Side-chain swaps in a nanobody against a RusA family nuclease

The target was a RusA family crossover junction endodeoxyribonuclease from Pricia antarctica: MKLTLPLPPSDNERLIVAWRQRRMILSKKYRDYKTTATSIILEQNPALFTQPLFAPTFENQLPIYIIFYLKDKRRDASDMLKCLLDVMKTLIYTDDKWVVPIFVAPYRIDKENPRVEVEISGGKDYI

The starting binder was a nanobody: EVQLVESGGGLVQAGGSLRLSCVASGIDFDIYFMAWYRQPPGNERDWVATIANGGIRYADSVKGRFTVSRDNAKNTLYLQMNSLEPEDTATYYCWDRDRNIWGQGTLVTVSS

Predicted structure:
């Protein structure tokens, strides 16, 4: 499975304080991102409407291969991983505990088309 | 403290209609990934329909007859079932996929 997604929000933009409930809730920025990313993923992979494709375990871990294309050098790319993994959780895989993020290239700059590219190959078949 | 409660099931004649409701308590529905499943007597649960922020999809067996919708103000998911057939007889469940929570189900019986 190969995906091209918009750059996710930073980790500190995922949650906001809900003062009335005295708890953290998902931010509008994360909610909007999840809507967009979910639409892209489901359009390319309709089987995901029924159930996730992967249920990773310690014995069958799920590598995901990642390349970030940043808009510029101002954004802290290291902070985008949490939102990226969260949007795919329960959509592509049941849980992220045994998901293994692998950065296969240095961060790149593409001002015209900032994005993240992801490849998921089912994990077990590297022999 | 999150719960899903289905209602609207019952006995209906073939060709009839029903609307099922799934009321969620303790959830903010600004983001949702929810589905309807059904379990025919003596069988496994089958996927019926999914509604997510990114789209709506139906099983081939219900396309054109069933419609999923929701009301965010009421935290309620609906399944409108038209042109019901005896093969639609099942216990219908709503599933909050993001939270992995199932309702208790509502029985739909379609008579010939």

Nothing was measured: all structures and effects on binding were computed. Residues are numbered sequentially along each chain, without an antibody numbering scheme.

The site had three parts. A target helix bearing Arg31, Lys34 and Thr35 met binder Asp30 and Ile31 in CDR1, Asn53 in CDR2 and Asp98 in CDR3. Target Phe49 and Thr50 lay against the binder's framework Tyr37 and Trp47 and its CDR2 Thr50 and Arg57. A target loop bearing Thr90 and Leu91 met binder Phe33 in CDR1 and Arg97 in CDR3.

With isoleucine 31 to leucine, the first trial, the binder was expected to bind more tightly. Ile31 had rested against target Arg31 and Lys34, whereas leucine had no lasting contact. Instead, binder Asp28 and Phe29 reached target Arg31, and binder Tyr32 reached target Thr35. Moving the side-chain branch away from the backbone may have let CDR1 settle differently. This variant became the current lead.

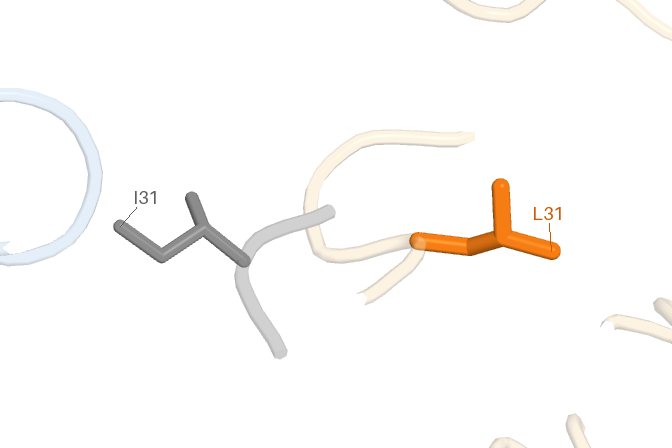
Isoleucine 31 to leucine, with the old binder laid onto the new pose, the old side chain gray and the new orange; target residues, blue elsewhere, are too distant to appear. Here and below, any dashes link polar atoms that lie close in one sampled model; the discussion ignores those that don't recur across predictions.

The variant with phenylalanine 29 to tyrosine and arginine 97 to lysine was predicted to bind far less favorably than the current lead. It had no reliable pose. Phe29 had touched target Leu26 and Arg31, while Arg97 had hydrogen-bonded to the backbone of target Leu48, Phe49, Thr90 and Leu91. Lysine keeps the charge but lacks arginine's broad fan of donors, a plausible cause, though neither swap was tested alone.

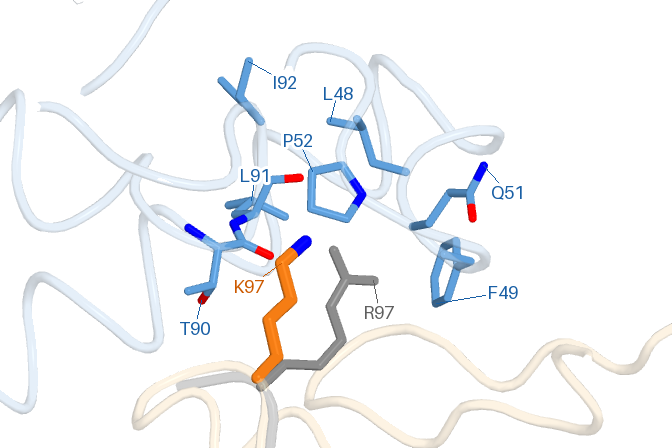
Arginine 97 to lysine, overlaid on the earlier pose, near target Leu48, Phe49, Thr90 and Leu91.

In the variant with asparagine 53 to leucine and glycine 55 to serine, predicted recognition of the target was poorer. Both positions gained contact, Leu53 with target Thr35, Thr38 and Ser39, and Ser55 with target Phe49. However, binder Phe29 and Tyr32 lost contacts with the helix, suggesting that CDR2 gained at CDR1's expense.

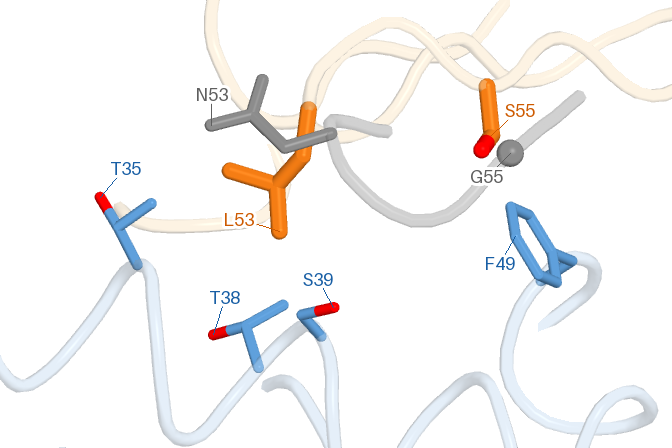
Asparagine 53 to leucine and glycine 55 to serine, with target Thr35, Thr38, Ser39 and Phe49.

With phenylalanine 29 to valine, threonine 50 to isoleucine, arginine 57 to asparagine and arginine 97 to serine, the binder was expected to bind far less tightly. It could not be placed reliably. Binder Thr50 had hydrogen-bonded to the backbone of target Phe49, a residue Arg57 also touched. Isoleucine has no hydroxyl and serine lacks Arg97's reach, but the four effects could not be separated.

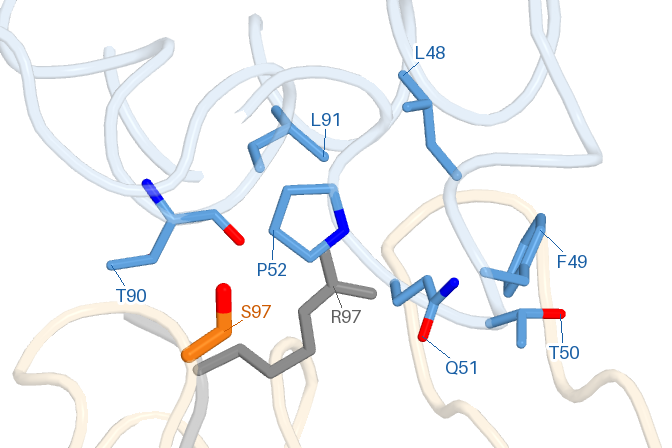
Arginine 97 to serine, overlaid on the earlier pose, near target Leu48 through Pro52, Thr90 and Leu91.

In simulations, asparagine 53 to leucine alone made binding less favorable. Asparagine had only grazed target Thr35 and Ser39, and leucine settled against Thr35. Binder Asp28 traded its backbone hydrogen bond to target Arg31 for a salt bridge, while binder Phe29 and Tyr32 again lost helix contacts, perhaps outweighing the gain.

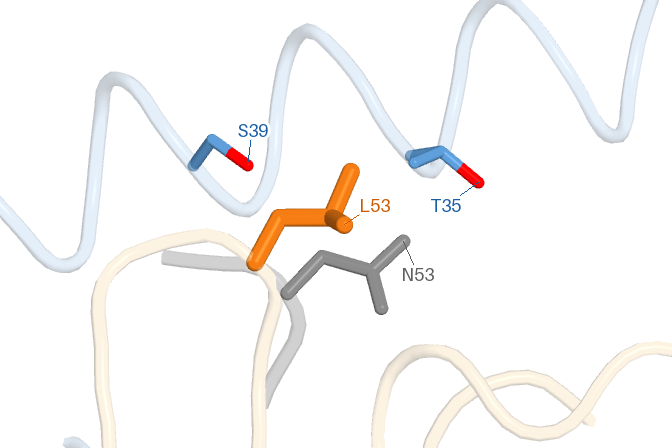
Asparagine 53 to leucine, with target Thr35 and Ser39.

In the variant pairing asparagine 53 to leucine with arginine 57 to glycine, predicted recognition was far better. Position 57 nearly let go of target Phe49, and the pose shifted. Leu53 met target Lys34 and Thr35, binder Arg97 touched target Pro52, and binder Asp98 hydrogen-bonded to target Thr90, although some CDR1 contacts disappeared. The previous trial differed only at position 57, so glycine made the difference, at least alongside Leu53, possibly by making room for the shift. This became the current lead.

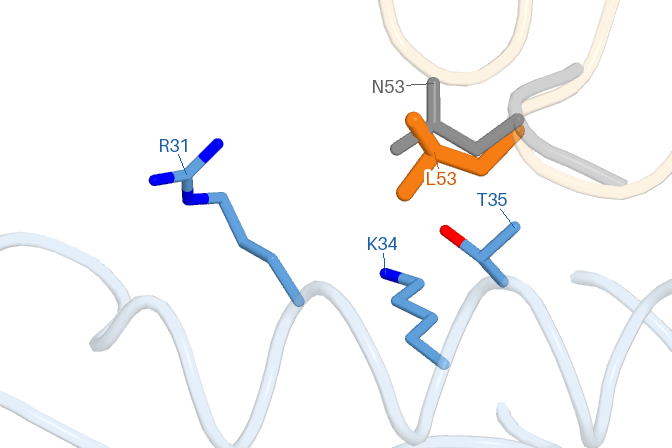
Asparagine 53 to leucine, with the old binder laid onto the new pose, near target Arg31, Lys34 and Thr35.

With aspartate 28 to methionine, leucine 53 to tyrosine, glycine 54 to serine and arginine 97 to threonine, much weaker binding was expected. No dependable pose emerged. The swaps removed the charge behind Asp28's salt bridge to target Arg23, added bulk beside the helix and took away Arg97's donors. Any of these could have contributed.

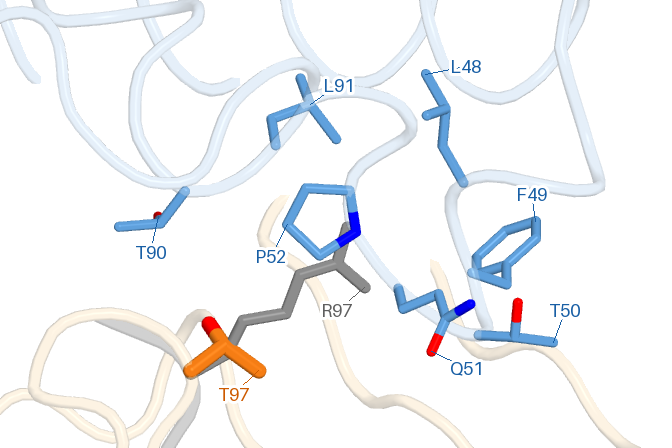
Arginine 97 to threonine, overlaid on the earlier pose, near target Leu48 through Pro52, Thr90 and Leu91.

The variant with phenylalanine 33 to isoleucine and isoleucine 56 to threonine was computed to bind far less favorably than the current lead. Position 33 still touched target Leu91, and position 56 still skimmed target Phe49. Binder Leu53 lost target Lys34, while binder Asp30 and Tyr32 gained helix contacts. These changes did not explain so large a drop.

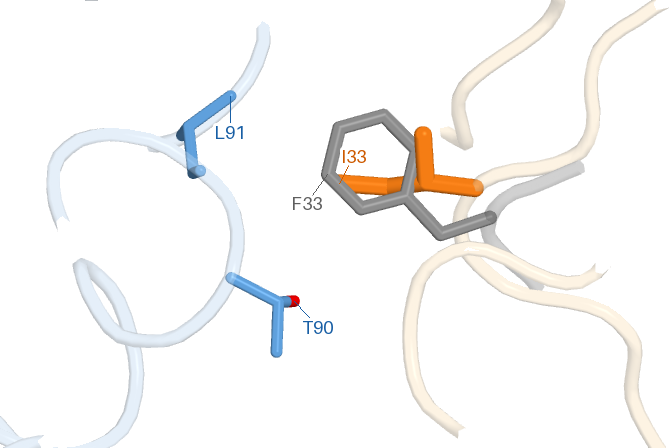
Phenylalanine 33 to isoleucine, with target Thr90 and Leu91.

In the variant with only isoleucine 56 to threonine, predicted recognition was poorer. Both side chains merely brushed target Phe49, leaving the cause unclear. The loss was smaller than in the previous trial, implying that Ile33 had added to the damage there.

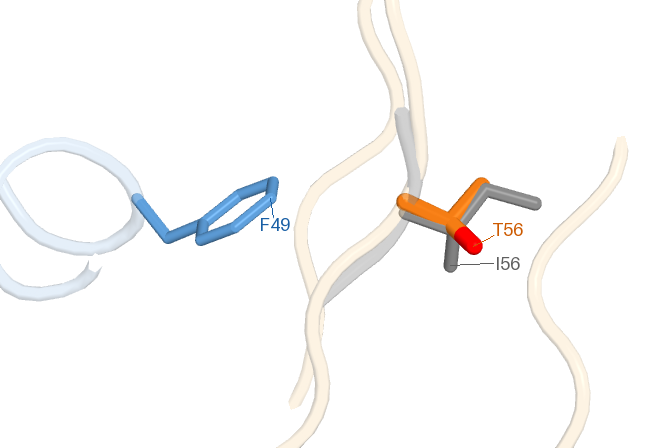
Isoleucine 56 to threonine, with target Phe49.

With aspartate 30 to glutamate, the binder was expected to bind about as tightly as before. Asp30 had no steady partner in the current lead, and the longer glutamate formed a salt bridge with target Arg31. Such a bridge may only repay the cost of shedding water and ordering flexible side chains. The swap was not kept.

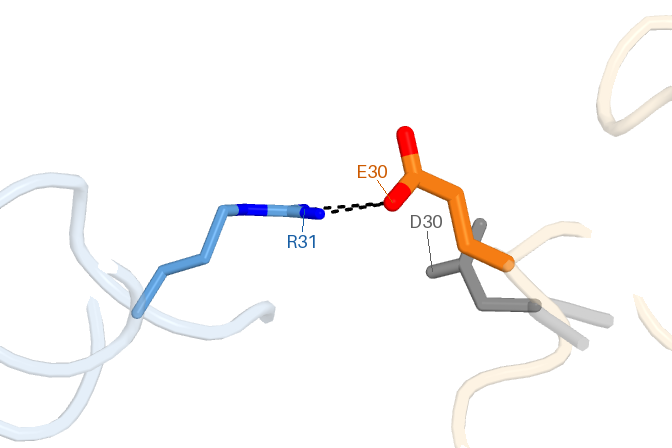
Aspartate 30 to glutamate, with target Arg31.

A variant combining aspartate 28 to asparagine, phenylalanine 33 to isoleucine, glycine 55 to serine and asparagine 100 to arginine was predicted to bind more favorably than the current lead. Position 28 left target Gln21 and Arg23 to hydrogen-bond with target Arg31, which binder Asp30 and Leu31 also engaged. Ile33 stayed on target Leu91, Ser55 leaned on target Phe49, and position 100, previously unengaged, bonded to the backbone of target Thr94. No single swap could be credited, and Ile33 and Ser55 had both appeared in losing variants. All four entered the current lead.

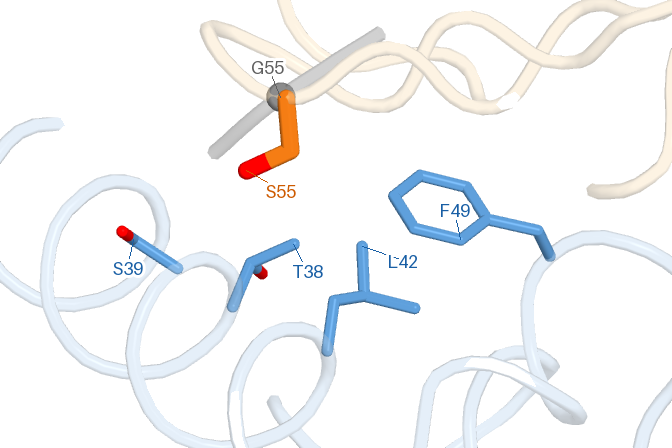
Glycine 55 to serine, with target Thr38, Ser39, Leu42 and Phe49.

In the variant with leucine 31 to isoleucine, leucine 53 to asparagine, serine 55 to leucine and aspartate 98 to asparagine, predicted recognition was far poorer. Its placement was uncertain. Leu31 had touched target Leu26 and Arg31, and Leu53 target Lys34, Thr35 and Thr38. Disturbing that packing, crowding target Phe49 or neutralizing binder Asp98 might each have mattered.

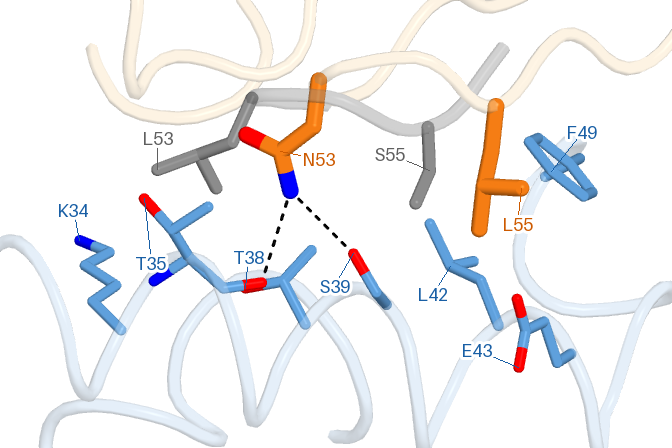
Leucine 53 to asparagine and serine 55 to leucine, near target Lys34, Thr35, Thr38 and Phe49.

With glycine 54 to threonine and isoleucine 56 to threonine, binding was expected to stay about the same. Thr54 added contact with target Thr35, position 56 remained at the edge of target Phe49, and binder Arg97 lost its bond to target Leu91. Gain and loss may have cancelled, and the current lead stayed.

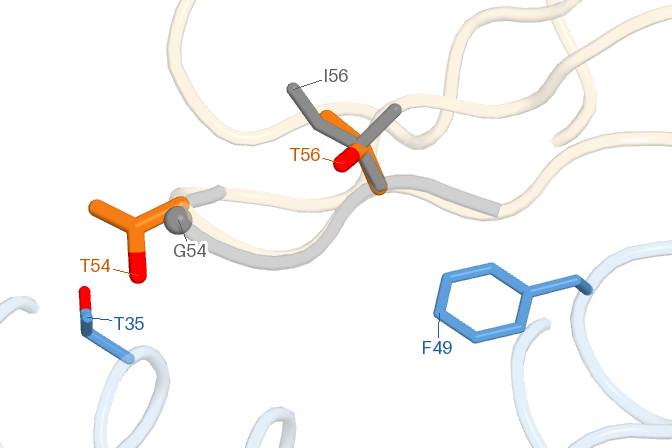
Glycine 54 to threonine and isoleucine 56 to threonine, with target Thr35 and Phe49.

The variant with leucine 31 to asparagine and arginine 97 to tyrosine was predicted to bind far less favorably. Tyr97 packed broadly and bonded to the backbone of target Leu48, Gln51 and Leu91, but no longer Phe49 or Thr90. Asn31 scarcely reached the target, and binder Asp30 and Arg100 lost their polar links. The ring's extra packing apparently could not offset the combined losses.

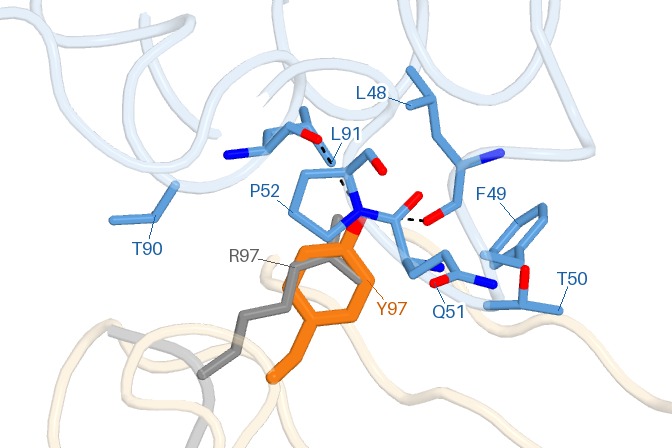
Arginine 97 to tyrosine, with target Leu48 through Pro52, Thr90 and Leu91.

In the variant with serine 55 to aspartate, arginine 97 to asparagine, aspartate 98 to leucine and arginine 100 to lysine, predicted recognition was far poorer. No trustworthy pose was found. The swaps put a charge beside target Phe49 and replaced the CDR3 residues bonded to the target's Thr90 to Thr94 loop, probably disrupting that network.

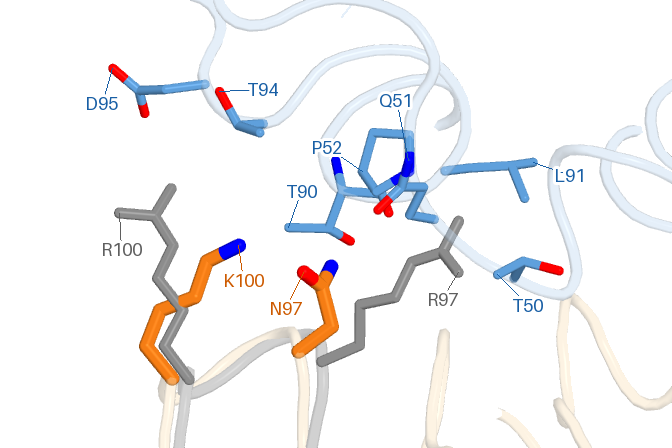
Arginine 97 to asparagine and arginine 100 to lysine, overlaid on the earlier pose, near target Gln51, Thr90, Leu91 and Thr94.

With leucine 53 to phenylalanine and aspartate 98 to tryptophan, the binder was expected to bind far less tightly. Phe53 kept target Lys34 and Thr35 but lost Thr38. Trp98 lay against target Lys89 and Thr90 without aspartate's hydrogen bond. Either ring may have been a poor fit.

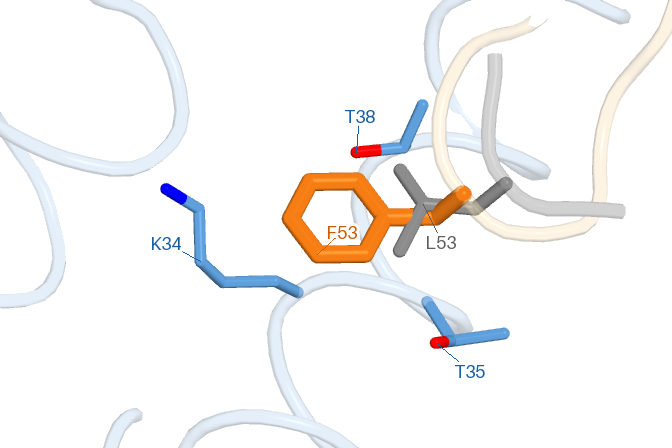
Leucine 53 to phenylalanine, with target Lys34, Thr35 and Thr38.

The best design carried Asn28, Leu31, Ile33, Leu53, Ser55, Gly57 and Arg100, and was predicted to bind far better than the start, in a confidently modelled pose: EVQLVESGGGLVQAGGSLRLSCVASGINFDLYIMAWYRQPPGNERDWVATIALGSIGYADSVKGRFTVSRDNAKNTLYLQMNSLEPEDTATYYCWDRDRRIWGQGTLVTVSS

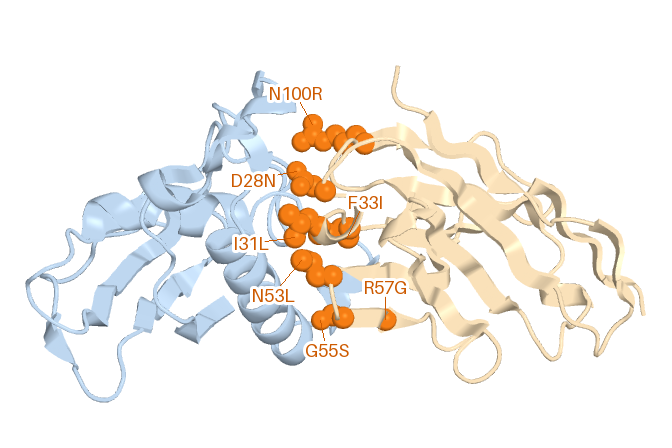
The final complex, with the target pale blue, the binder pale orange and the changed side chains as orange spheres.

Above all, the predictions favored a binder with Arg97, whose hydrogen bonds joined two stretches of target backbone, and Asp98, bonded to target Thr90. Every variant replacing either fared far worse, though always alongside other swaps. Around target Phe49 and Thr50, the favored binder kept aromatic Tyr37 and Trp47 and its own hydrogen-bonding Thr50. It set aliphatic Leu53 against the helix, a swap that paid off only with Gly57, and preferred leucine to isoleucine at position 31.

Binder Asn28, Ile33, Ser55 and Arg100 were supported only as a group, while either acidic residue served at position 30 opposite target Arg31. The predictions argued against stripping CDR3 of its polar side chains, and against assuming that a larger ring or an added contact would improve binding.